The binder covers a surface of an ASCH domain-containing protein where arginine-rich strands run beside exposed loops and a short helix. The binder itself is a helical minibinder of 89 residues.

Target sequence: MDVWAEVEKLQGKTLKTLAQNKPFDVVLVGTQRVIVRPHVRGVERPIRREAIEDAFGELAMRGELTRSEIQERYSNFNPAYVAAILAALPGVTYSLNPIRLRHQAAR

Starting binder: SKEEFLERALDYYLEKLPQANEADMREMISFNFDEFVKKVSSTGKVPYTDETYEAFKKYFDEVVKQAEEDSDETDEDEEELERLRRRRQ

The predicted pose of the binder on its target:
């Protein structure tokens, strides 16, 4: 799977965080980052491409990844948005308490 | 220079938030400095003085505070995070 090609499909969409359902826009998917805009304050936040791709890589390798692991290893300031973006990708599901992503093997 | 200014800020915030990833912090500082400049300058330029540096730190401290307040975490997520940090010690 070309992870970034799938992330590019999210540009212009509104997603929601996984536990509290807070809406945010995927404003721009560039070559090196995603810009998101939470609806509450409207302040744009950058998310590094590497943060998303490396988090997906661990998710695919292990089959699961928690929001806390994303925060500690990949995105210190934006783990909720990374988790929601990953959950929007093909073959990714999630559960709560704690927020945990799971990846089904692609056919 | 801008590069020296941003490196000064990076060093400060990595010391203040020692669990933060350097690449992630650098991205946050760089992006938000550009946003700060847009808000305080009509010309798109600022002097790289101690006064600008202190003003930027106040701005960025608020950015960090808002990121913490906008977290989607629950008590279970906080417990998981604490367990991860203990294993890294």
């Amino acid at each position: 799977m070309d992870v970034w090609a799938e992330v590019e499909k999210l540009q212009g969409k509104t997603l929601k965080t996984l536990a509290q359902n807070k809406p945010f826009d995927v404003v721009l998917v560039g070559t090196q980052r995603v810009i998101v805009r939470p609806h509450v304050r409207g302040v744009e936040r950058p998310i590094r491409r590497e943060a998303i791709e490396d988090a997906f890589g661990e998710l695919a390798m292990r089959g699961e990844l928690t929001r806390s692991e994303i925060q500690e290893r990949y995105s210190n300031f934006n783990p909720a948005y990374v988790a929601a973006i990953l959950a929007a990708l093909p073959g990714v599901t999630y559960s709560l308490n704690p927020i945990r992503l799971r990846h089904q093997a692609a056919r | 220079s801008k590069e020296e200014f941003l490196e000064r800020a990076l060093d400060y915030y990595l010391e203040k938030l020692p669990q933060a990833n350097e690449a992630d912090m650098r991205e946050m500082i760089s992006f938000n400095f550009d946003e700060f400049v847009k808000k305080v300058s009509s010309t798109g330029k600022v002097p790289y003085t101690d006064e600008t540096y202190e003003a930027f730190k106040k701005y960025f401290d608020e950015v960090v505070k808002q990121a913490e307040e906008d977290s989607d975490e629950t008590d279970e997520d906080e417990e998981e995070l604490e367990r991860l940090r203990r294993r890294r010690q």

The structures and binding effects here are model predictions, and experiments might show something different. Each design adds mutations to the working design, the best binder so far, and is compared with it.

## Design 1: E73M

What happens when the binder's loop residue Glu73 becomes methionine?

Prediction: E73M comes out ahead and is carried forward. Glu73 forms a salt bridge with target Arg67 and a backbone hydrogen bond to target Gln20. Methionine gives up both and packs against Arg67. Binder Asp77 also settles against that arginine, and binder Leu81 against target Gln71. The added packing may outweigh the lost polar contacts.

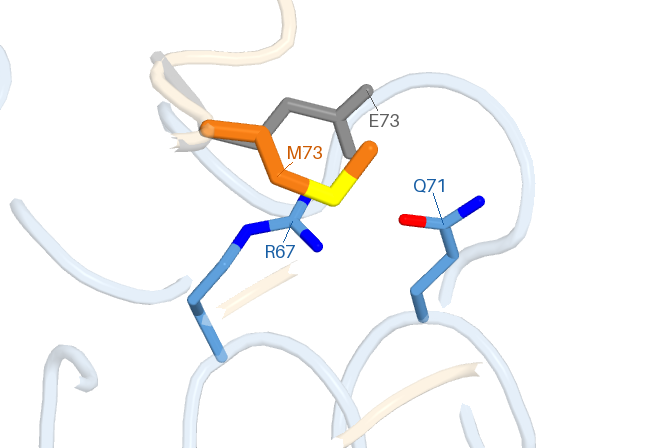
E73M beside target Arg67 and Gln71, with the old side chain gray, the new one orange and target residues blue. Dashes in these pictures mark polar contacts in a single prediction; the text goes by what most predictions agree on, which may be fewer bonds.

## Design 2: A23K

What does lysine do in place of Ala23, in the binder's second helix?

Prediction: A23K makes no real difference and is set aside. Like alanine, lysine rests against target Arg48, and it adds a salt bridge to target Glu50. Having a positive neighbour in Arg48 may offset that attraction.

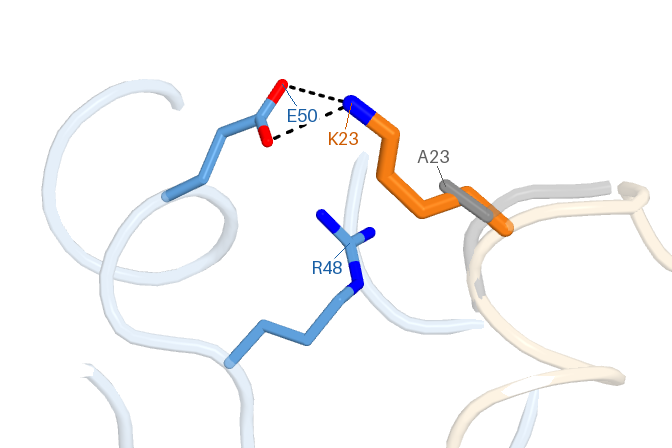
A23K with target Arg48 and Glu50.

## Design 3: Q19F

How does an aromatic ring fare at the binder's loop position 19?

Prediction: Q19F is expected to improve binding and joins the working design. Both glutamine and phenylalanine only graze target Glu72 and Asn76, so the contacts do not explain the gain.

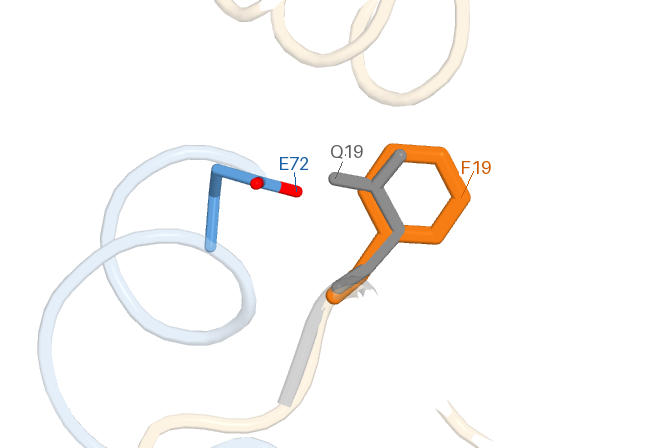
Q19F with target Glu72.

## Design 4: A67L, E69A, R88L

What follows from putting nonpolar replacements at positions 67 and 69 in the binder's third helix and 88 in its fourth?

Prediction: The combination falls far behind. Binder Ala67 sits against target Phe77, and the larger leucine also meets target Arg45, while binder Asp70 loses its packing there. E69A and R88L remove salt bridges to target Arg41 and Glu72, respectively. Crowding, lost charge pairs or both could be responsible.

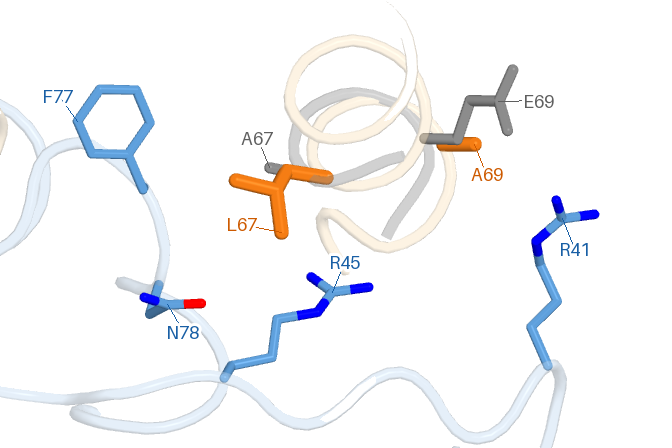
A67L and E69A with target Arg41, Arg45, Phe77 and Asn78.

## Design 5: L81F

What if Leu81, in the binder's fourth helix, becomes phenylalanine?

Prediction: L81F is modelled to impair binding. The ring touches the same target residues as leucine: Ser68, Gln71 and Glu72. Farther away, binder Phe60 gains contact with target Phe77 and binder Leu17 loses it. The bulkier side chain may shift how the binder sits.

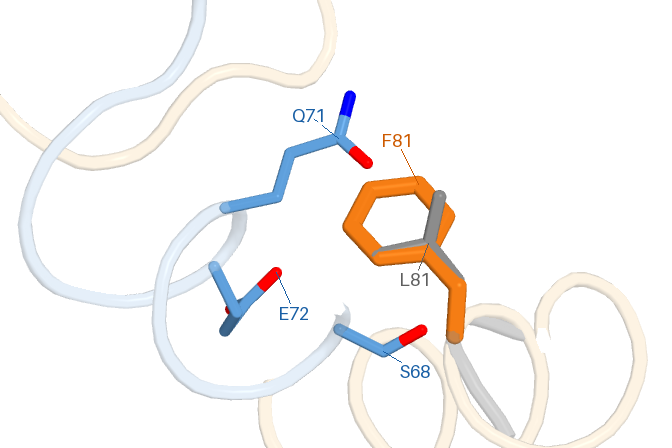
L81F with target Ser68, Gln71 and Glu72.

## Design 6: A23K, M28F, A67L

How do larger side chains fare together at positions 23 and 28 in the binder's second helix and 67 in its third?

Prediction: This design comes out far behind. Lysine again pairs with target Glu50 but lies near the like charge of Arg48. Phenylalanine keeps methionine's contacts with target Pro46 and Phe77, and leucine again extends to target Arg45. Binder Glu27 loses packing on target Arg33 and Pro46. Since A23K alone is neutral, extra bulk around Phe77 is the likelier cause.

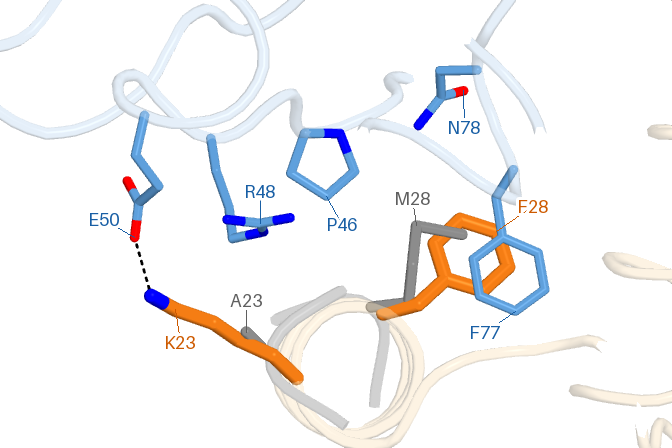
M28F and A23K with target Pro46, Arg48, Glu50 and Phe77.

## Design 7: F19H, V64F, D72G

What happens when binder loop residues Phe19 and Asp72 become histidine and glycine, and third-helix Val64 becomes phenylalanine?

Prediction: Computed binding is greatly impaired. Position 19 stays peripheral, and position 64 still touches target Phe77. The clearest change is at binder Asp72, which hydrogen-bonds to target Thr17 and the backbone of Leu18, Ala19 and Gln20. Glycine loses this whole network, a plausible cause that is not tested separately.

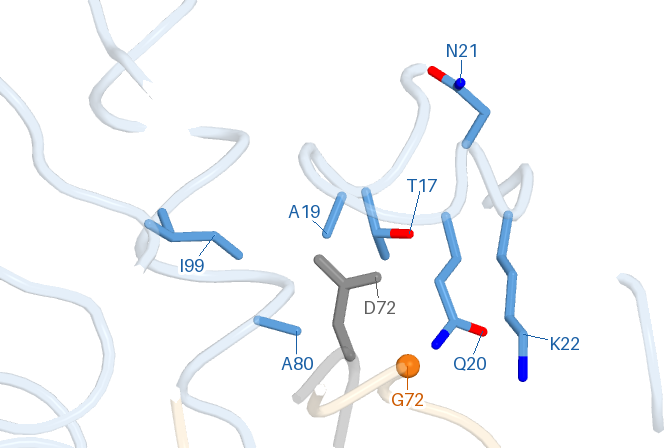
D72G with target Thr17, Ala19, Gln20 and neighbouring residues.

## Design 8: Q66E

What does a negative charge do at position 66 in the binder's third helix?

Prediction: Q66E finishes level with the working design and is not kept. Glutamate retains glutamine's packing on target Arg41, adding a salt bridge to it and a backbone hydrogen bond to target Arg45. Binder Glu69 and Asp70 already pair with Arg41, so another acid may offer little.

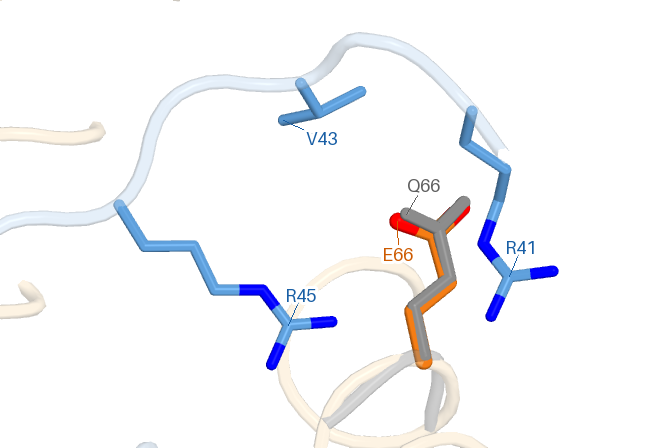
Q66E with target Arg41, Val43 and Arg45.

## Design 9: A20Y, M28Q, N32F

What comes of tyrosine at the binder's loop position 20, with glutamine at 28 and phenylalanine at 32 in its second helix?

Prediction: The trio comes out ahead and is carried forward. Where alanine only brushes target Asn76, tyrosine packs on Asn76 and Phe77. Glutamine keeps methionine's contacts with target Pro46 and Phe77 and adds a hydrogen bond to the Pro46 backbone. Phenylalanine lies against target Arg45 and Pro46, where asparagine has no lasting contact. Binder Asp24 also gains a hydrogen bond to the backbone of target Phe77. Any of these may contribute.

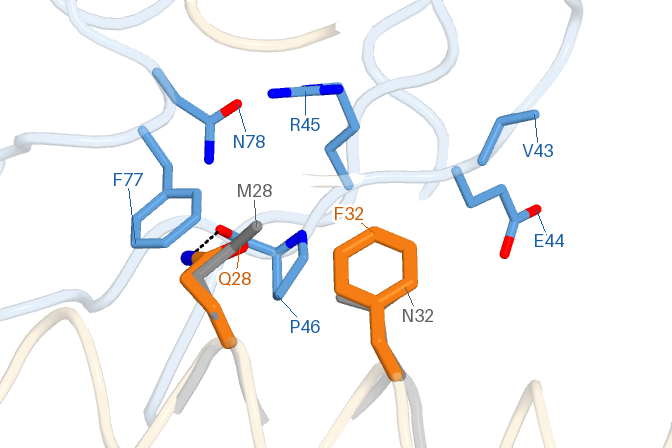
M28Q and N32F with target Arg45, Pro46, Phe77 and neighbouring residues.

## Design 10: A67I

How does isoleucine fare in place of Ala67, in the binder's third helix?

Prediction: A67I is expected to impair binding severely. Isoleucine keeps alanine's contact with target Phe77 and reaches target Arg45. Meanwhile, binder Val64 loses Phe77, binder Phe32 loses Arg45, and binder Asp70 loses its salt bridge to target Arg41. The branched side chain seems to displace its neighbours, suggesting a tight space that could also account for both designs containing A67L.

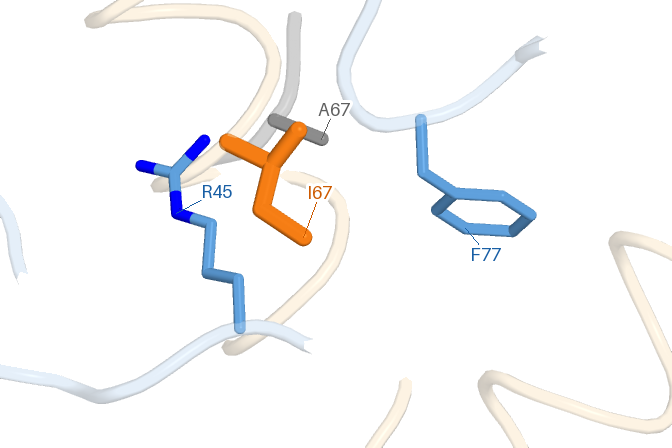
A67I with target Arg45 and Phe77.

## Design 11: D72E, E80K, L81F

What if the binder's loop aspartate is lengthened, alongside lysine at 80 and phenylalanine at 81 in the fourth helix?

Prediction: The design falls behind. Glutamate at 72 keeps most of aspartate's hydrogen bonds but loses the one to the backbone of target Leu18. E80K trades a hydrogen bond to target Thr66 for one to Ser68, sheds a like-charge approach to target Glu69, and pairs with target Glu72. Position 81 loses contact with Ser68. Because L81F alone also trails in the prediction, the other mutations' effects remain unclear.

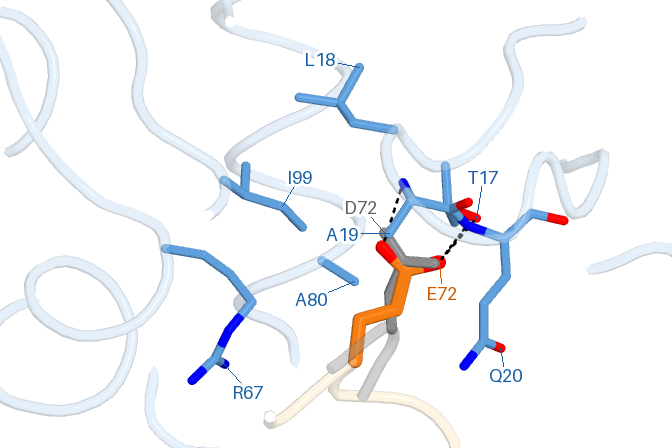
D72E with target Thr17, Leu18, Ala19, Gln20 and Ala80.

## Design 12: E69Q

What happens when Glu69, in the binder's third helix, loses its charge?

Prediction: E69Q leaves modelled binding about the same and is set aside. The salt bridge to target Arg41 gives way to a glancing contact. That bridge appears dispensable, perhaps because binder Asp70 also pairs with Arg41, so its loss is unlikely to explain Design 4.

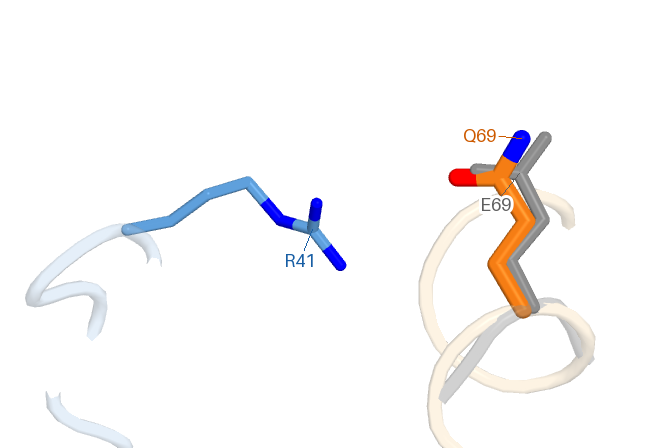
E69Q with target Arg41.

## Design 13: E76G

What does removing the side chain of Glu76 do in the binder's fourth helix?

Prediction: E76G comes out even and is not adopted. Glutamate's packing on target Asn97 and Pro98 disappears, but the glycine backbone and binder Thr74 both hydrogen-bond to Asn97. Either these bonds compensate or the original packing contributes little.

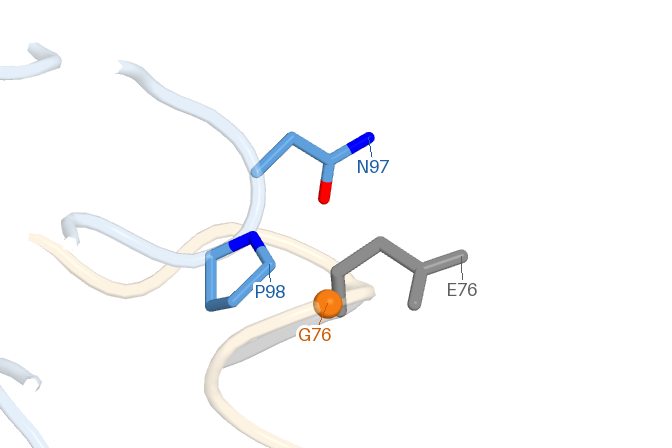
E76G with target Asn97 and Pro98.

## Design 14: Q28L

How does leucine compare with Gln28 in the binder's second helix?

Prediction: Q28L lands far behind. Leucine still packs on target Pro46 and Phe77, but its hydrocarbon side chain cannot hydrogen-bond to the Pro46 backbone. Binder Ala23, Asp24 and Phe32 also lose packing on target Arg48, Ser75 and Arg45, respectively. Glutamine's bond may help hold this helix in position.

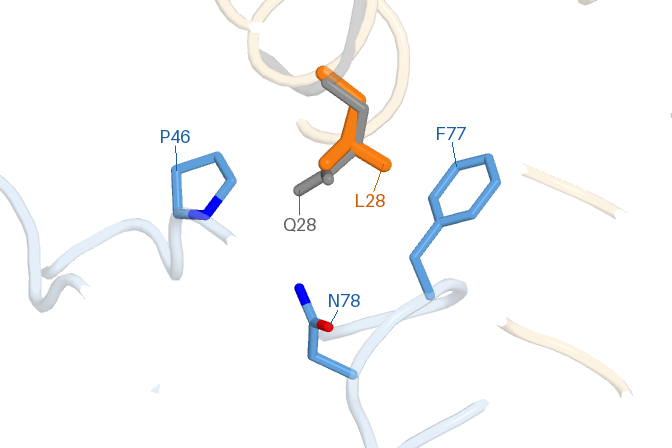
Q28L with target Pro46, Phe77 and Asn78.

## Design 15: Q28F

And how does phenylalanine compare with binder Gln28?

Prediction: Q28F is computed to impair binding, though less than Q28L. The ring spreads across target Arg45, Pro46, Phe77 and Asn78, but the hydrogen bond to Pro46 is lost, as is binder Asp24's bond to the Phe77 backbone. Broader packing seems to compensate only partly. Both substitutions suggest that glutamine's polar tip matters here.

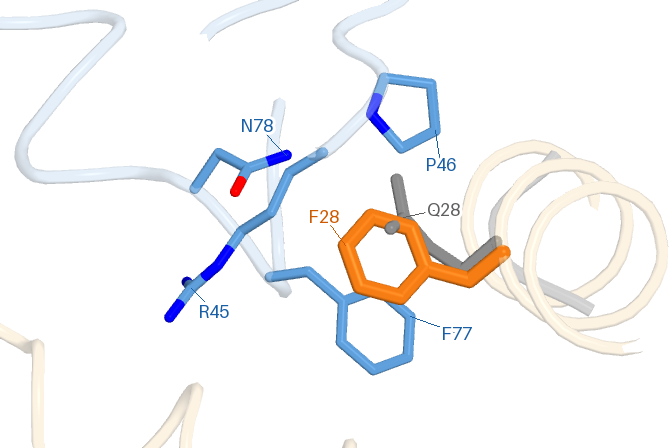
Q28F with target Arg45, Pro46, Phe77 and Asn78.

## Design 16: E76D

What does a shorter acid do at position 76 in the binder's fourth helix?

Prediction: E76D brings no appreciable change and is left out. Aspartate lies against target Asn97 and Pro98 just as glutamate does. Together with E76G, this suggests a tolerant position.

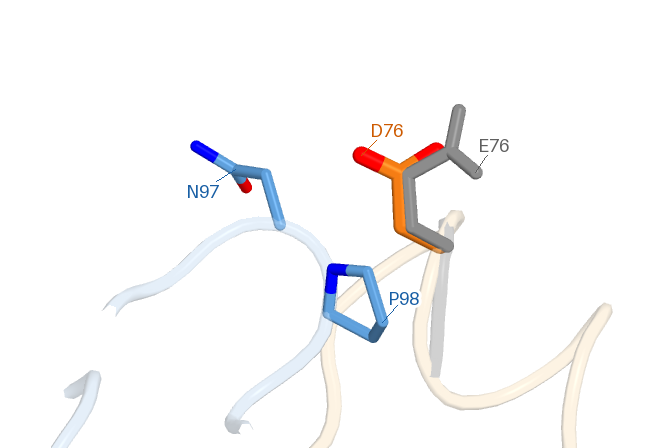
E76D with target Asn97 and Pro98.

## Design 17: Q66D

How does aspartate fare in place of Gln66, in the binder's third helix?

Prediction: Q66D runs level, and the working design stays as it is. Like glutamate, aspartate keeps the packing on target Arg41 and adds a salt bridge to it, plus a backbone hydrogen bond to target Arg45. Extra negative charge again seems redundant here.

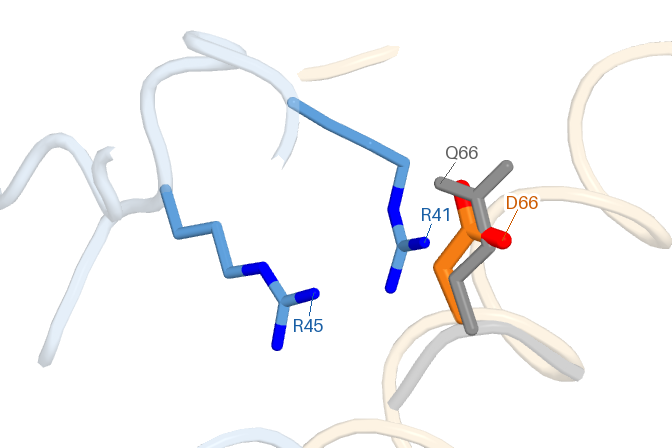
Q66D with target Arg41 and Arg45.

## Design 18: F19W, D24E, D72Q

What happens with tryptophan and glutamine at the binder's loop positions 19 and 72, and glutamate at 24 in its second helix?

Prediction: Modelled binding is greatly impaired. Tryptophan, like phenylalanine, only skims the target. D24E keeps the hydrogen bonds to the backbone of target Asn76 and Phe77 and adds one to Ser75, but loses the salt bridge to target Arg48. Glutamine at 72 touches target Thr17 and Gln20 without any of aspartate's hydrogen bonds. Either loss could matter, and their shares cannot be separated.

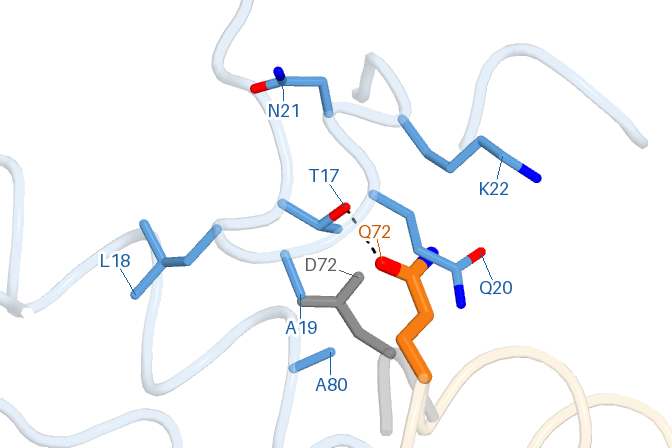
D72Q with target Thr17, Leu18, Ala19, Gln20 and neighbouring residues.

## What this target wants from a binder

The best overall is Design 9, which carries Q19F, A20Y, M28Q, N32F and E73M. It comes out far ahead of the starting binder in the prediction, with a confidently modelled interface.

Final binder: SKEEFLERALDYYLEKLPFYNEADMREQISFFFDEFVKKVSSTGKVPYTDETYEAFKKYFDEVVKQAEEDSDMTDEDEEELERLRRRRQ

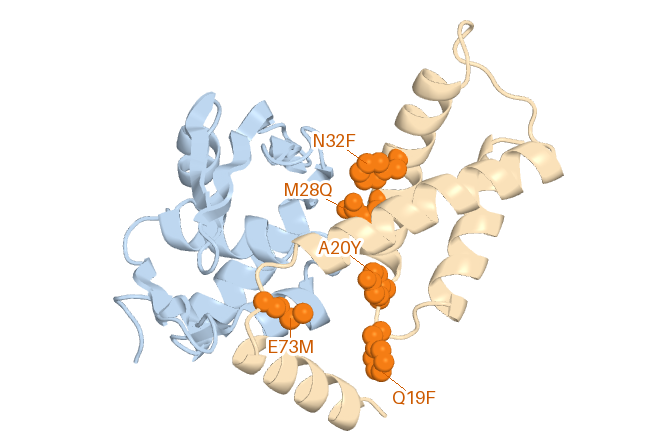
The final complex, with the target pale blue, the binder pale orange and the side chains that differ from the start shown as orange spheres.

The predictions favor a close fit around target Phe77, supplied by binder Tyr20, Met25, Gln28, Phe60, Val64 and Ala67. Position 67 appears to need a small side chain. At 28 they favor glutamine, which both packs and hydrogen-bonds to the target's Pro46 backbone, over leucine or phenylalanine. Aromatic rings at 20 and 32 fit alongside it, though neither is tested alone.

The modelled polar anchors are binder Asp72, against the target loop following Thr17, and binder Asp24, against target Arg48 and the Asn76–Phe77 backbone. Short acids seem worth keeping at both, although every replacement comes with other mutations. The predictions also favor methionine over glutamate at binder position 73, beside target Arg67, and leucine over phenylalanine at 81. Phenylalanine beats glutamine at 19 for reasons the contacts do not reveal.

Binder positions 23, 66, 69 and 76 tolerate the single mutations tried, and extra salt bridges from 23 or 66 bring no predicted gain. Above all, the predictions favor avoiding bulk at position 67 and preserving the hydrogen bonds to the target's backbone.